Our target was spermidine N(1)-acetyltransferase from Planctomycetia.

Target sequence: MNDRLPITTERLSLRRLQPNDTAALLAVYGNEDNARFEFSPAWSAEQVNDLIYSQSDVYLGDPGVPFTLAAIENASEALVGSVQITINSVEDRQGELGFAFNPHFGGRGLATEAVNAALGYAFSAMELHRIFAGVDTRNERSWRLMERIGMRREAHFIHASLEGDEWIDDFTYAMLEDEWQATNTT

Starting minibinder: MKPFEGTLRKLRRRLMRMPPSLFPPEEEVLEEALERMNLTPEEEEEFIREFRRLYRSAKEARESAR

Predicted structure:
Amino acid sequence: MNDRLPITTERLSLRRLQPNDTAALLAVYGNEDNARFEFSPAWSAEQVNDLIYSQSDVYLGDPGVPFTLAAIENASEALVGSVQITINSVEDRQGELGFAFNPHFGGRGLATEAVNAALGYAFSAMELHRIFAGVDTRNERSWRLMERIGMRREAHFIHASLEGDEWIDDFTYAMLEDEWQATNTT
Amino acid sequence: MKPFEGTLRKLRRRLMRMPPSLFPPEEEVLEEALERMNLTPEEEEEFIREFRRLYRSAKEARESAR
Repeated sequence: MNDRLPITTERLSLRRLQPNDTAALLAVYGNEDNARFEFSPAWSAEQVNDLIYSQSDVYLGDPGVPFTLAAIENASEALVGSVQITINSVEDRQGELGFAFNPHFGGRGLATEAVNAALGYAFSAMELHRIFAGVDTRNERSWRLMERIGMRREAHFIHASLEGDEWIDDFTYAMLEDEWQATNTT
Repeated sequence: MKPFEGTLRKLRRRLMRMPPSLFPPEEEVLEEALERMNLTPEEEEEFIREFRRLYRSAKEARESAR
């Protein structure tokens, strides 16, 4: 199995999850704001451990399961977040992007760097043509990140859900392989 | 537009970020979602039908892909 990992950027290494990542991943998935925008309770340590264990059985190119990358800051060796690519259709080469980051490392462009690199990996190693992501419009950090990377907003679902008495909008962003290459090659 | 279409979209995204073996029990997710929404009985019945279709489709399709 040659999954071409780890991959490196200026400041980061992207790799598979490891058993000793639990505490660092819990800082990401156990964060209430990260979970809230996905209509989910914050994750428990048990759920994080189960994710880590499950990822040892995920093959590169398996449809319908997330392929999860840990983003590691090279200077500190700290896990700053995770990026997930799920293949929705092998035949149509469609993938779905998810990501979450530890807010302690925010404001330094690390999340943008990590997600951009993970997209490059997904287009090449996973052979995807198109990658898309949905996002709650209140999650401004996430959709601004996607815009900085050059993903295109393809949809705005106005008042698409009602949470208590608040009407909520949703965005969909997408990127094609050749669009990524155009902004990431010399 | 039904007041739960965005919630269904969010729930689908949540499930797509999890291996199927880690899906919370269907009824647990459903109960959590209903508690966060303010649906009429008719809307609730329709939401339940659409959620169950979504959940089972996601679990079945992803498990059979191996």

Every structure and binding outcome here was computed, not measured.

## Round 1

We began with binder arginine 13 to glycine. The arginine had lain against target Gly134 and Val135, hydrogen-bonding to the former's backbone and salt-bridging Asp170. Predicted binding afterward was far worse than that of the baseline, our starting design. No reliable pose emerged, plausibly because glycine removed an anchor and loosened the first helix.

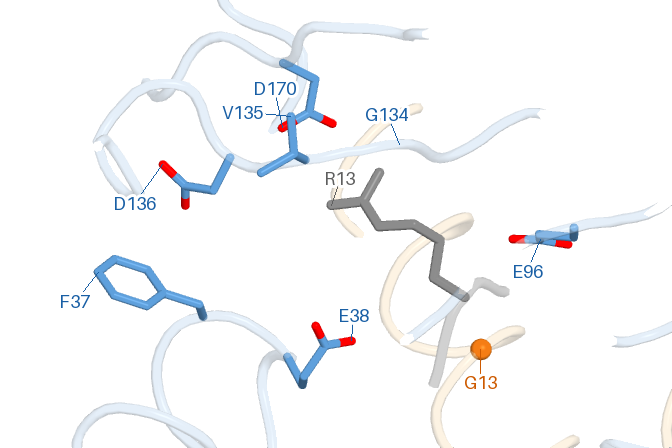
Here is arginine 13 to glycine near target Gly134 and Asp170, with the old side chain gray, the new orange and target residues blue. Only one of the repeated predictions is pictured each time, with dashes for its possible hydrogen bonds; some don't hold up in repeat predictions, and the text doesn't count them.

## Round 2

Next came binder methionine 1 to glutamine, lysine 2 to glutamate, arginine 14 to isoleucine and proline 19 to asparagine. On the target, the first two had touched Ala160, the arginine Phe39 and Ser40, and the proline Leu51, Ser54 and Pro66. Of the two designs, the better predicted binder was the baseline, by far. The variant's placement was uncertain, and no single mutation could be blamed.

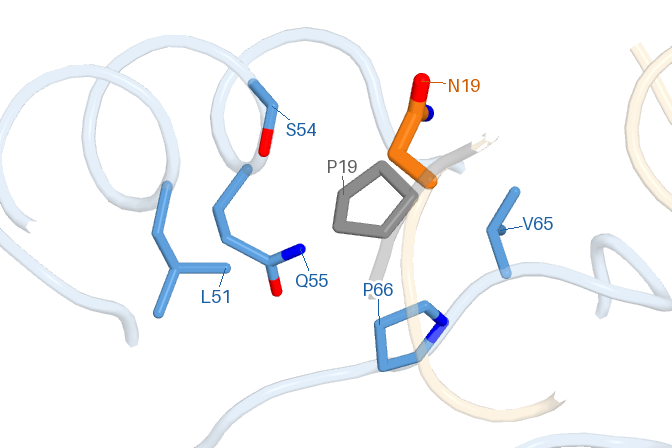
Proline 19 to asparagine is overlaid on the earlier pose, beside target Leu51 and Pro66.

## Round 3

This round combined binder threonine 7 to leucine, arginine 12 to phenylalanine, proline 19 to tryptophan and alanine 33 to tryptophan. The threonine and alanine had met target Phe39, the arginine Glu96, and the proline the Leu51 patch. Were these adopted, the target would be expected to be held far more weakly. No convincing complex formed, perhaps because of the added bulk.

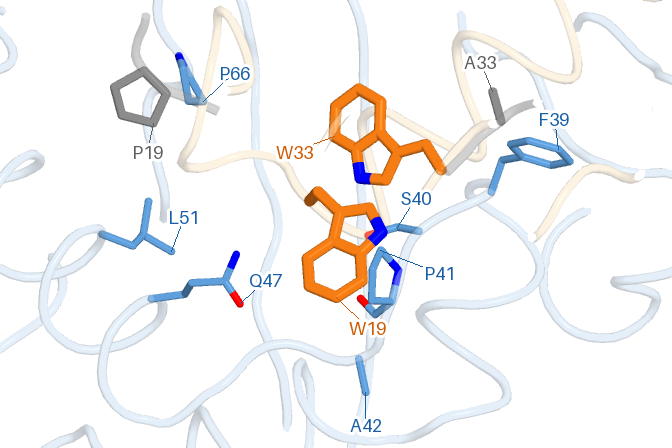
Proline 19 to tryptophan and alanine 33 to tryptophan are overlaid on the earlier pose, near target Leu51 and Phe39.

## Round 4

Binder glutamate 35 to glycine changed a second-helix residue with no lasting target contact. The prediction: likely on par with the baseline. Glycine made no lasting contact either, and the starting design stayed.

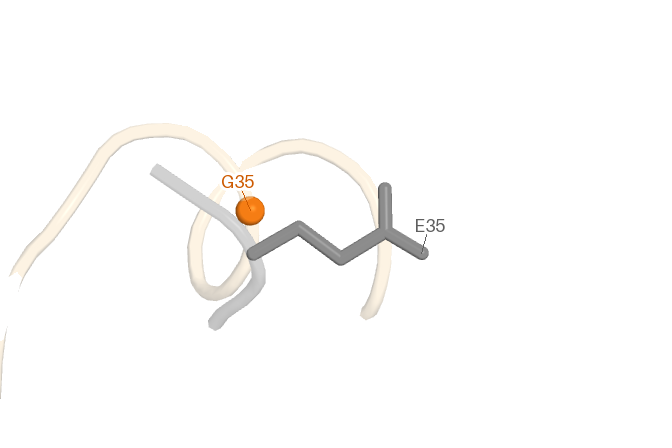
Glutamate 35 to glycine appears with no target residue nearby.

## Round 5

Then came binder asparagine 38 to lysine, in a loop, with serine 57 to alanine, alanine 61 to arginine and arginine 62 to alanine, in the third helix. The asparagine had grazed target Leu162, Gly164 and Asp165, and of the others only the arginine had a steady partner, target Gly64. The variant probably bound more strongly, as modelled, and became the baseline.

Binder Lys38 now rested on target Gly164 and salt-bridged Asp165, while binder Arg61 took over the packing against target Gly64. The new charge pair may have helped, though it was never tested alone.

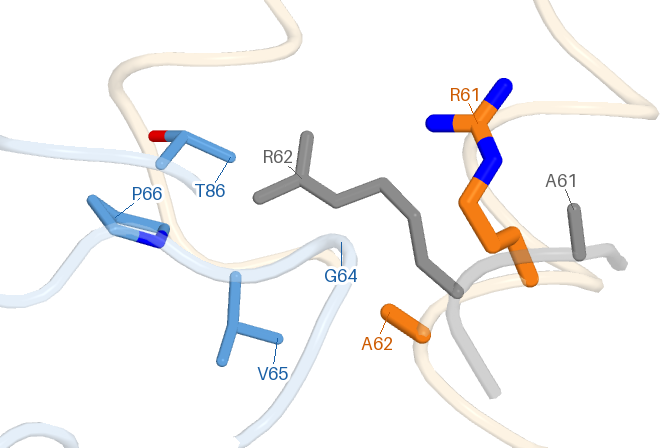
Arginine 62 to alanine and alanine 61 to arginine appear beside target Gly64 and Val65.

## Round 6

Binder glutamate 35 to glycine returned, alongside alanine 58 to glutamine. Neither old residue had steadily touched the target. The modelled complex bound more tightly than the baseline, and both mutations were kept. Neither new residue engaged the target, so local contacts offered no explanation, although binder Arg17 regained a backbone hydrogen bond to target Gln84, lost in the previous round.

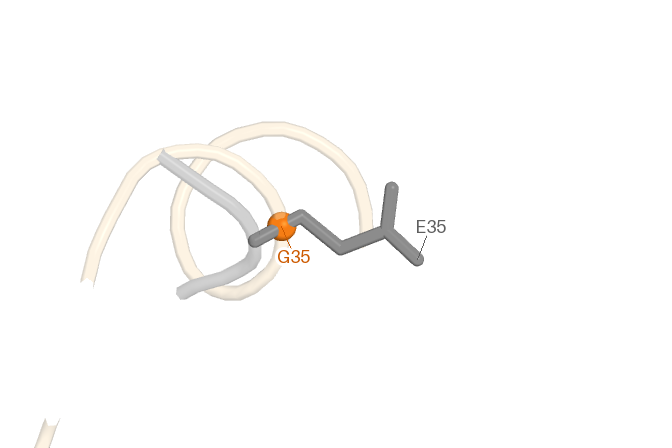
Glutamate 35 to glycine again appears without target neighbors.

## Round 7

Binder serine 64 to alanine altered a third-helix position without a steady target partner. Predicted binding was better than the baseline's, and the mutation was carried forward. No new contact explained it, though alanine may have stabilized the helix.

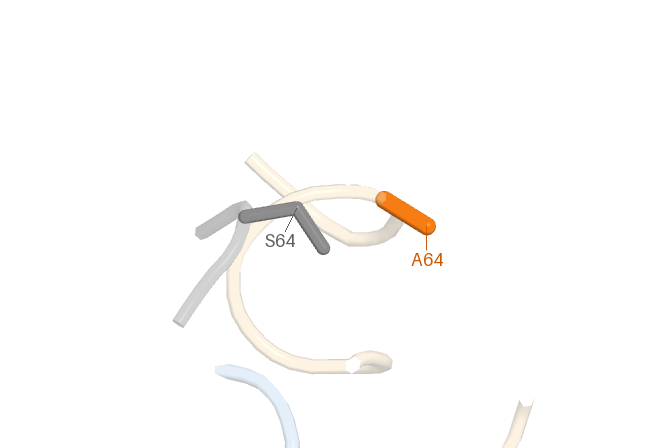
Serine 64 to alanine is shown with the old binder overlaid on the new pose and no target residue nearby.

## Round 8

Binder phenylalanine 4 to glutamine and alanine 33 to lysine replaced residues that had only brushed target Ala160 and Phe39, respectively. Between variant and baseline, the prediction strongly favored the baseline. Neither replacement gained a partner. Despite gains elsewhere, binder Pro3, Thr7 and Lys10 lost contacts with target Leu162, Phe39 and Asp136, suggesting that the binder's N-terminal stretch had shifted.

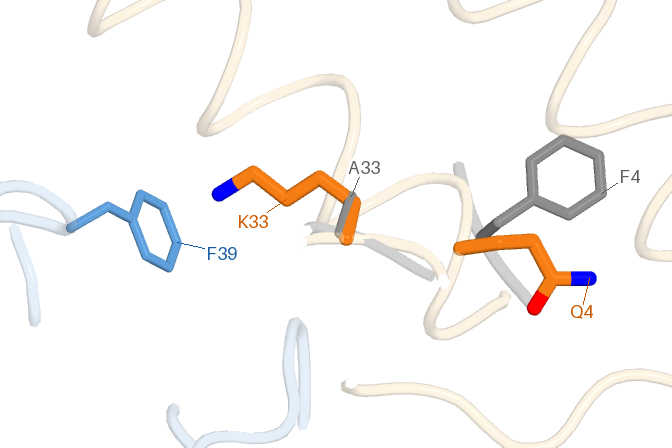
Alanine 33 to lysine and phenylalanine 4 to glutamine appear with target Phe39, the old binder overlaid on the new pose.

## Round 9

Here the binder took arginine 12 to lysine, methionine 18 to isoleucine, arginine 61 to alanine and alanine 62 to tyrosine. In order, the originals had salt-bridged target Glu96, leaned on Trp43, hydrogen-bonded to Gly64, and skimmed Pro63 and Gly64. The prediction: likely a much poorer binder than the baseline.

Isoleucine kept target Trp43 and tyrosine found Val65, but both arginines' contacts vanished, along with several at the binder's N-terminus. Lysine, though positive, may have been too short for the salt bridge.

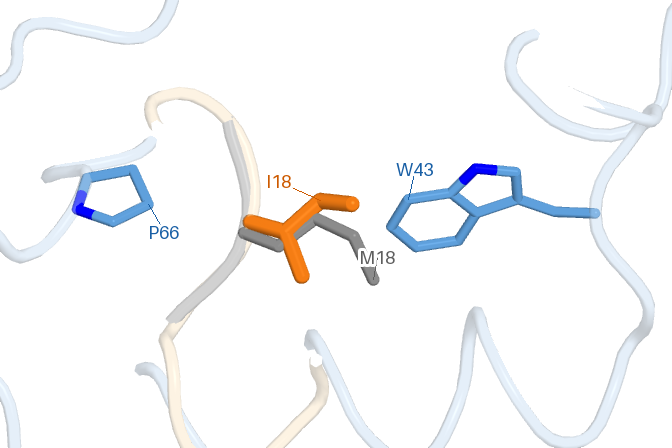
Methionine 18 to isoleucine appears beside target Trp43 and Pro66.

## Round 10

The binder's next mutations were arginine 9 to tryptophan, arginine 14 to serine, arginine 17 to leucine and arginine 36 to leucine. Their main target partners had been, respectively, Phe157, Phe39, Glu38 and Gly164. The variant probably bound far less strongly, by prediction. All four replacements still made contacts, but the salt bridge to target Glu38 and the hydrogen bond to Phe39's backbone disappeared, which may have outweighed the new packing.

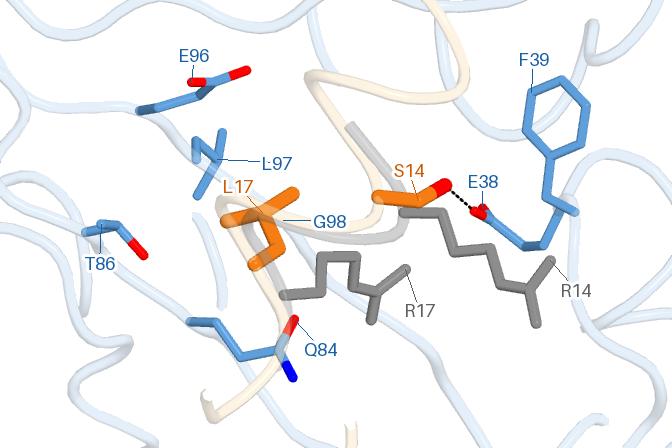
Arginine 17 to leucine and arginine 14 to serine appear near target Glu38 and Gly98.

## Round 11

Binder arginine 14 to aspartate came alone. The arginine had hydrogen-bonded to target Phe39's backbone and pressed against Ser40. The computed complex bound far less tightly than the baseline. Aspartate hydrogen-bonded to both residues but sat near target Glu38, suggesting charge repulsion, and binder Pro3 lost its contacts.

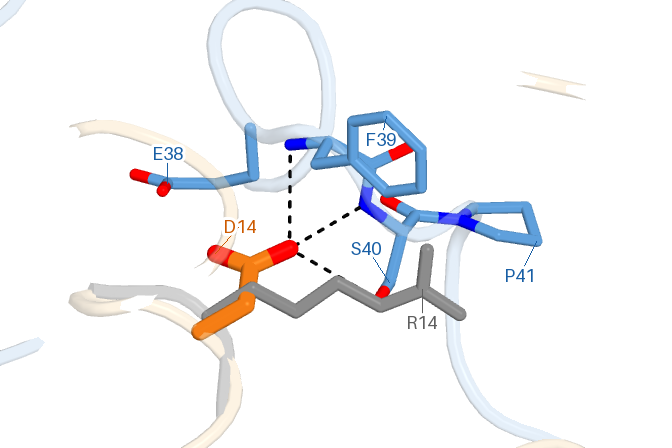
Arginine 14 to aspartate appears beside target Glu38, Phe39 and Ser40.

## Round 12

This round brought binder arginine 9 to methionine, leucine 11 to arginine, proline 19 to phenylalanine and leucine 22 to arginine. Their target partners had included Phe157, Phe39, Leu51 and Asp50, respectively. Predicted binding fell far below the baseline's. No dependable pose remained, though putting charges where leucines had packed may have contributed.

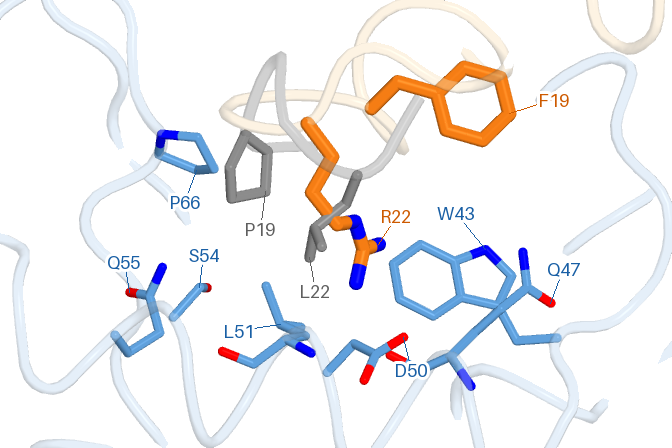
Proline 19 to phenylalanine and leucine 22 to arginine are overlaid on the earlier pose, near target Asp50 and Leu51.

## Round 13

Binder arginine 17 to glutamine replaced a side chain that had salt-bridged target Glu38 and touched Gly98. Of the two designs, the baseline was the better predicted binder. Glutamine kept the backbone bond to target Gln84 and hydrogen-bonded to Glu38, apparently an incomplete substitute for the charge pair.

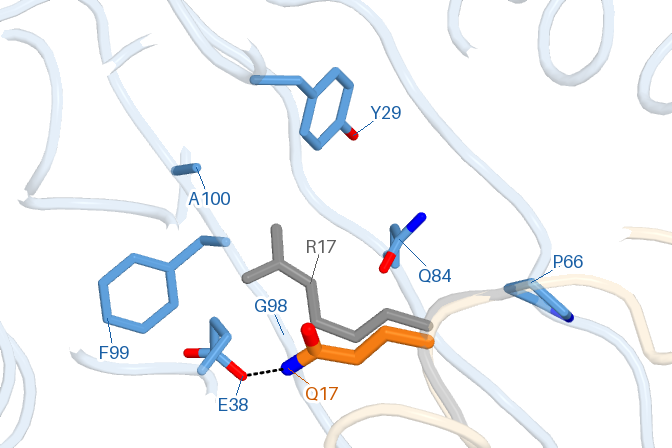
Arginine 17 to glutamine appears among target Glu38, Gln84 and Gly98.

## Round 14

Binder glutamate 32 to lysine reversed a second-helix charge resting against target Pro41. With it adopted, the predicted hold on the target would be far weaker. Lysine only skimmed that loop, and binder Met1 and Pro3 lost contacts while others appeared. The binder may have shifted, but the contacts did not clearly explain so large a drop.

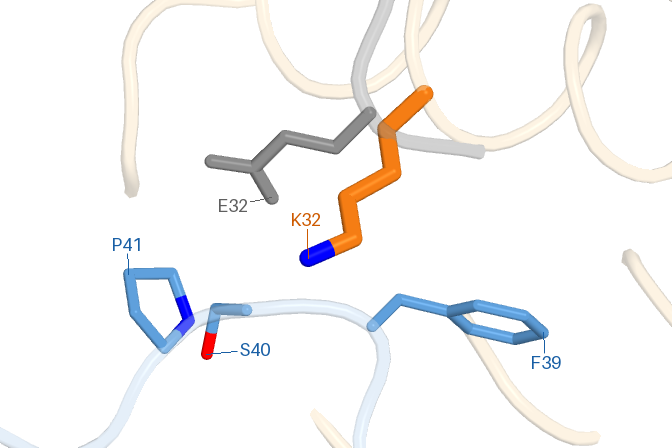
Glutamate 32 to lysine appears beside target Phe39, Ser40 and Pro41.

## Round 15

Binder arginine 12 to tyrosine came with alanine 33 to tryptophan. The arginine had paired with target Glu96, and the alanine had grazed Phe39. The prediction: likely a far poorer binder than the baseline. It could not be placed reliably, perhaps through the missing charge, crowding by tryptophan, or both.

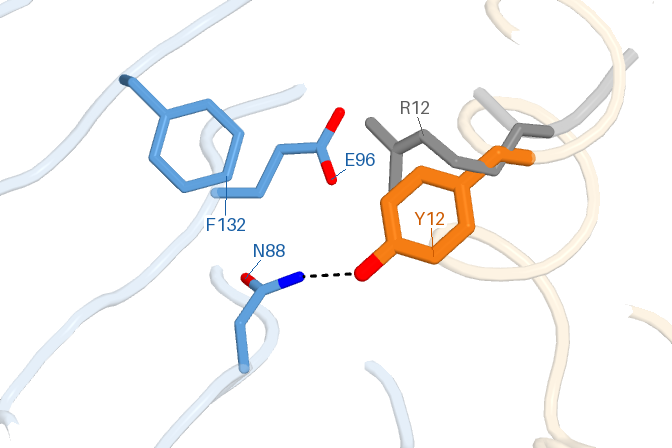
Arginine 12 to tyrosine appears near target Glu96 and Phe132.

## Round 16

Binder methionine 16 to serine accompanied arginine 17 to phenylalanine. The methionine had lain against target Thr86 and Glu96, the arginine against Glu38 and Gly98. As modelled, the variant probably bound less strongly. Serine hydrogen-bonded to target Glu96 and phenylalanine packed along the same strand, but the Glu38 salt bridge was gone again, a plausible cause.

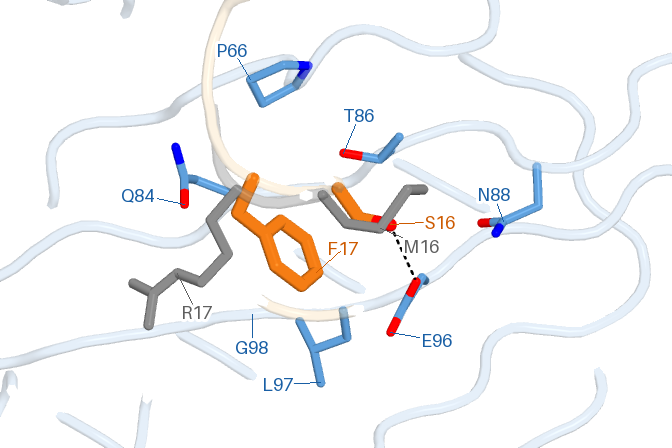
Arginine 17 to phenylalanine and methionine 16 to serine appear near target Thr86, Glu96 and Gly98.

## What the predictions favored

The best design came from round 7, carried the mutations of rounds 5 and 6 too, and was predicted to bind far better than the start.

Final sequence: MKPFEGTLRKLRRRLMRMPPSLFPPEEEVLEEALGRMKLTPEEEEEFIREFRRLYRAQKERAEAAR

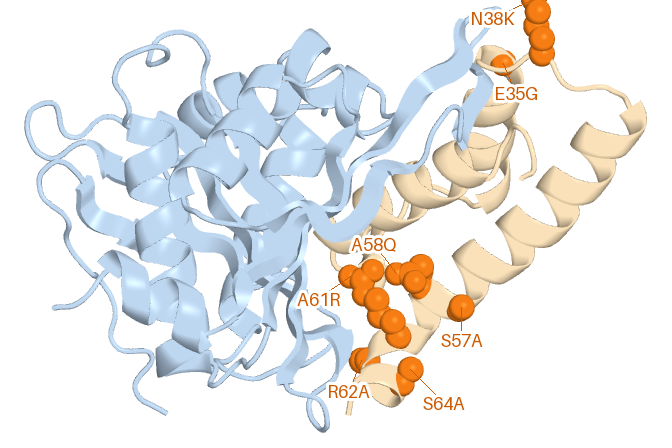
The whole final complex shows the target pale blue, the binder pale orange and side chains changed from the start as orange spheres.

The predictions favored a positively charged first helix facing the target's acidic residues. Binder Lys10, Arg12, Arg13 and Arg17 paired with target Asp136, Glu96, Asp170 and Glu38, respectively, while binder Arg14 held target Phe39's backbone. Single mutations supported the binder's arginines at 13, 14 and 17, and its glutamate at 32.

Around that core, binder Pro3, Leu11, Met18 and Pro19 supplied nonpolar packing against target Trp167, Phe39, Trp43 and Leu51. Gains came at the binder's periphery, from Ala64 alone and from combinations that included Lys38 and Arg61.

The changes to avoid in the binder were removing or reversing the first helix's charges, putting lysine at 32 and, judging only from combined mutations, replacing Pro19 or enlarging Ala33.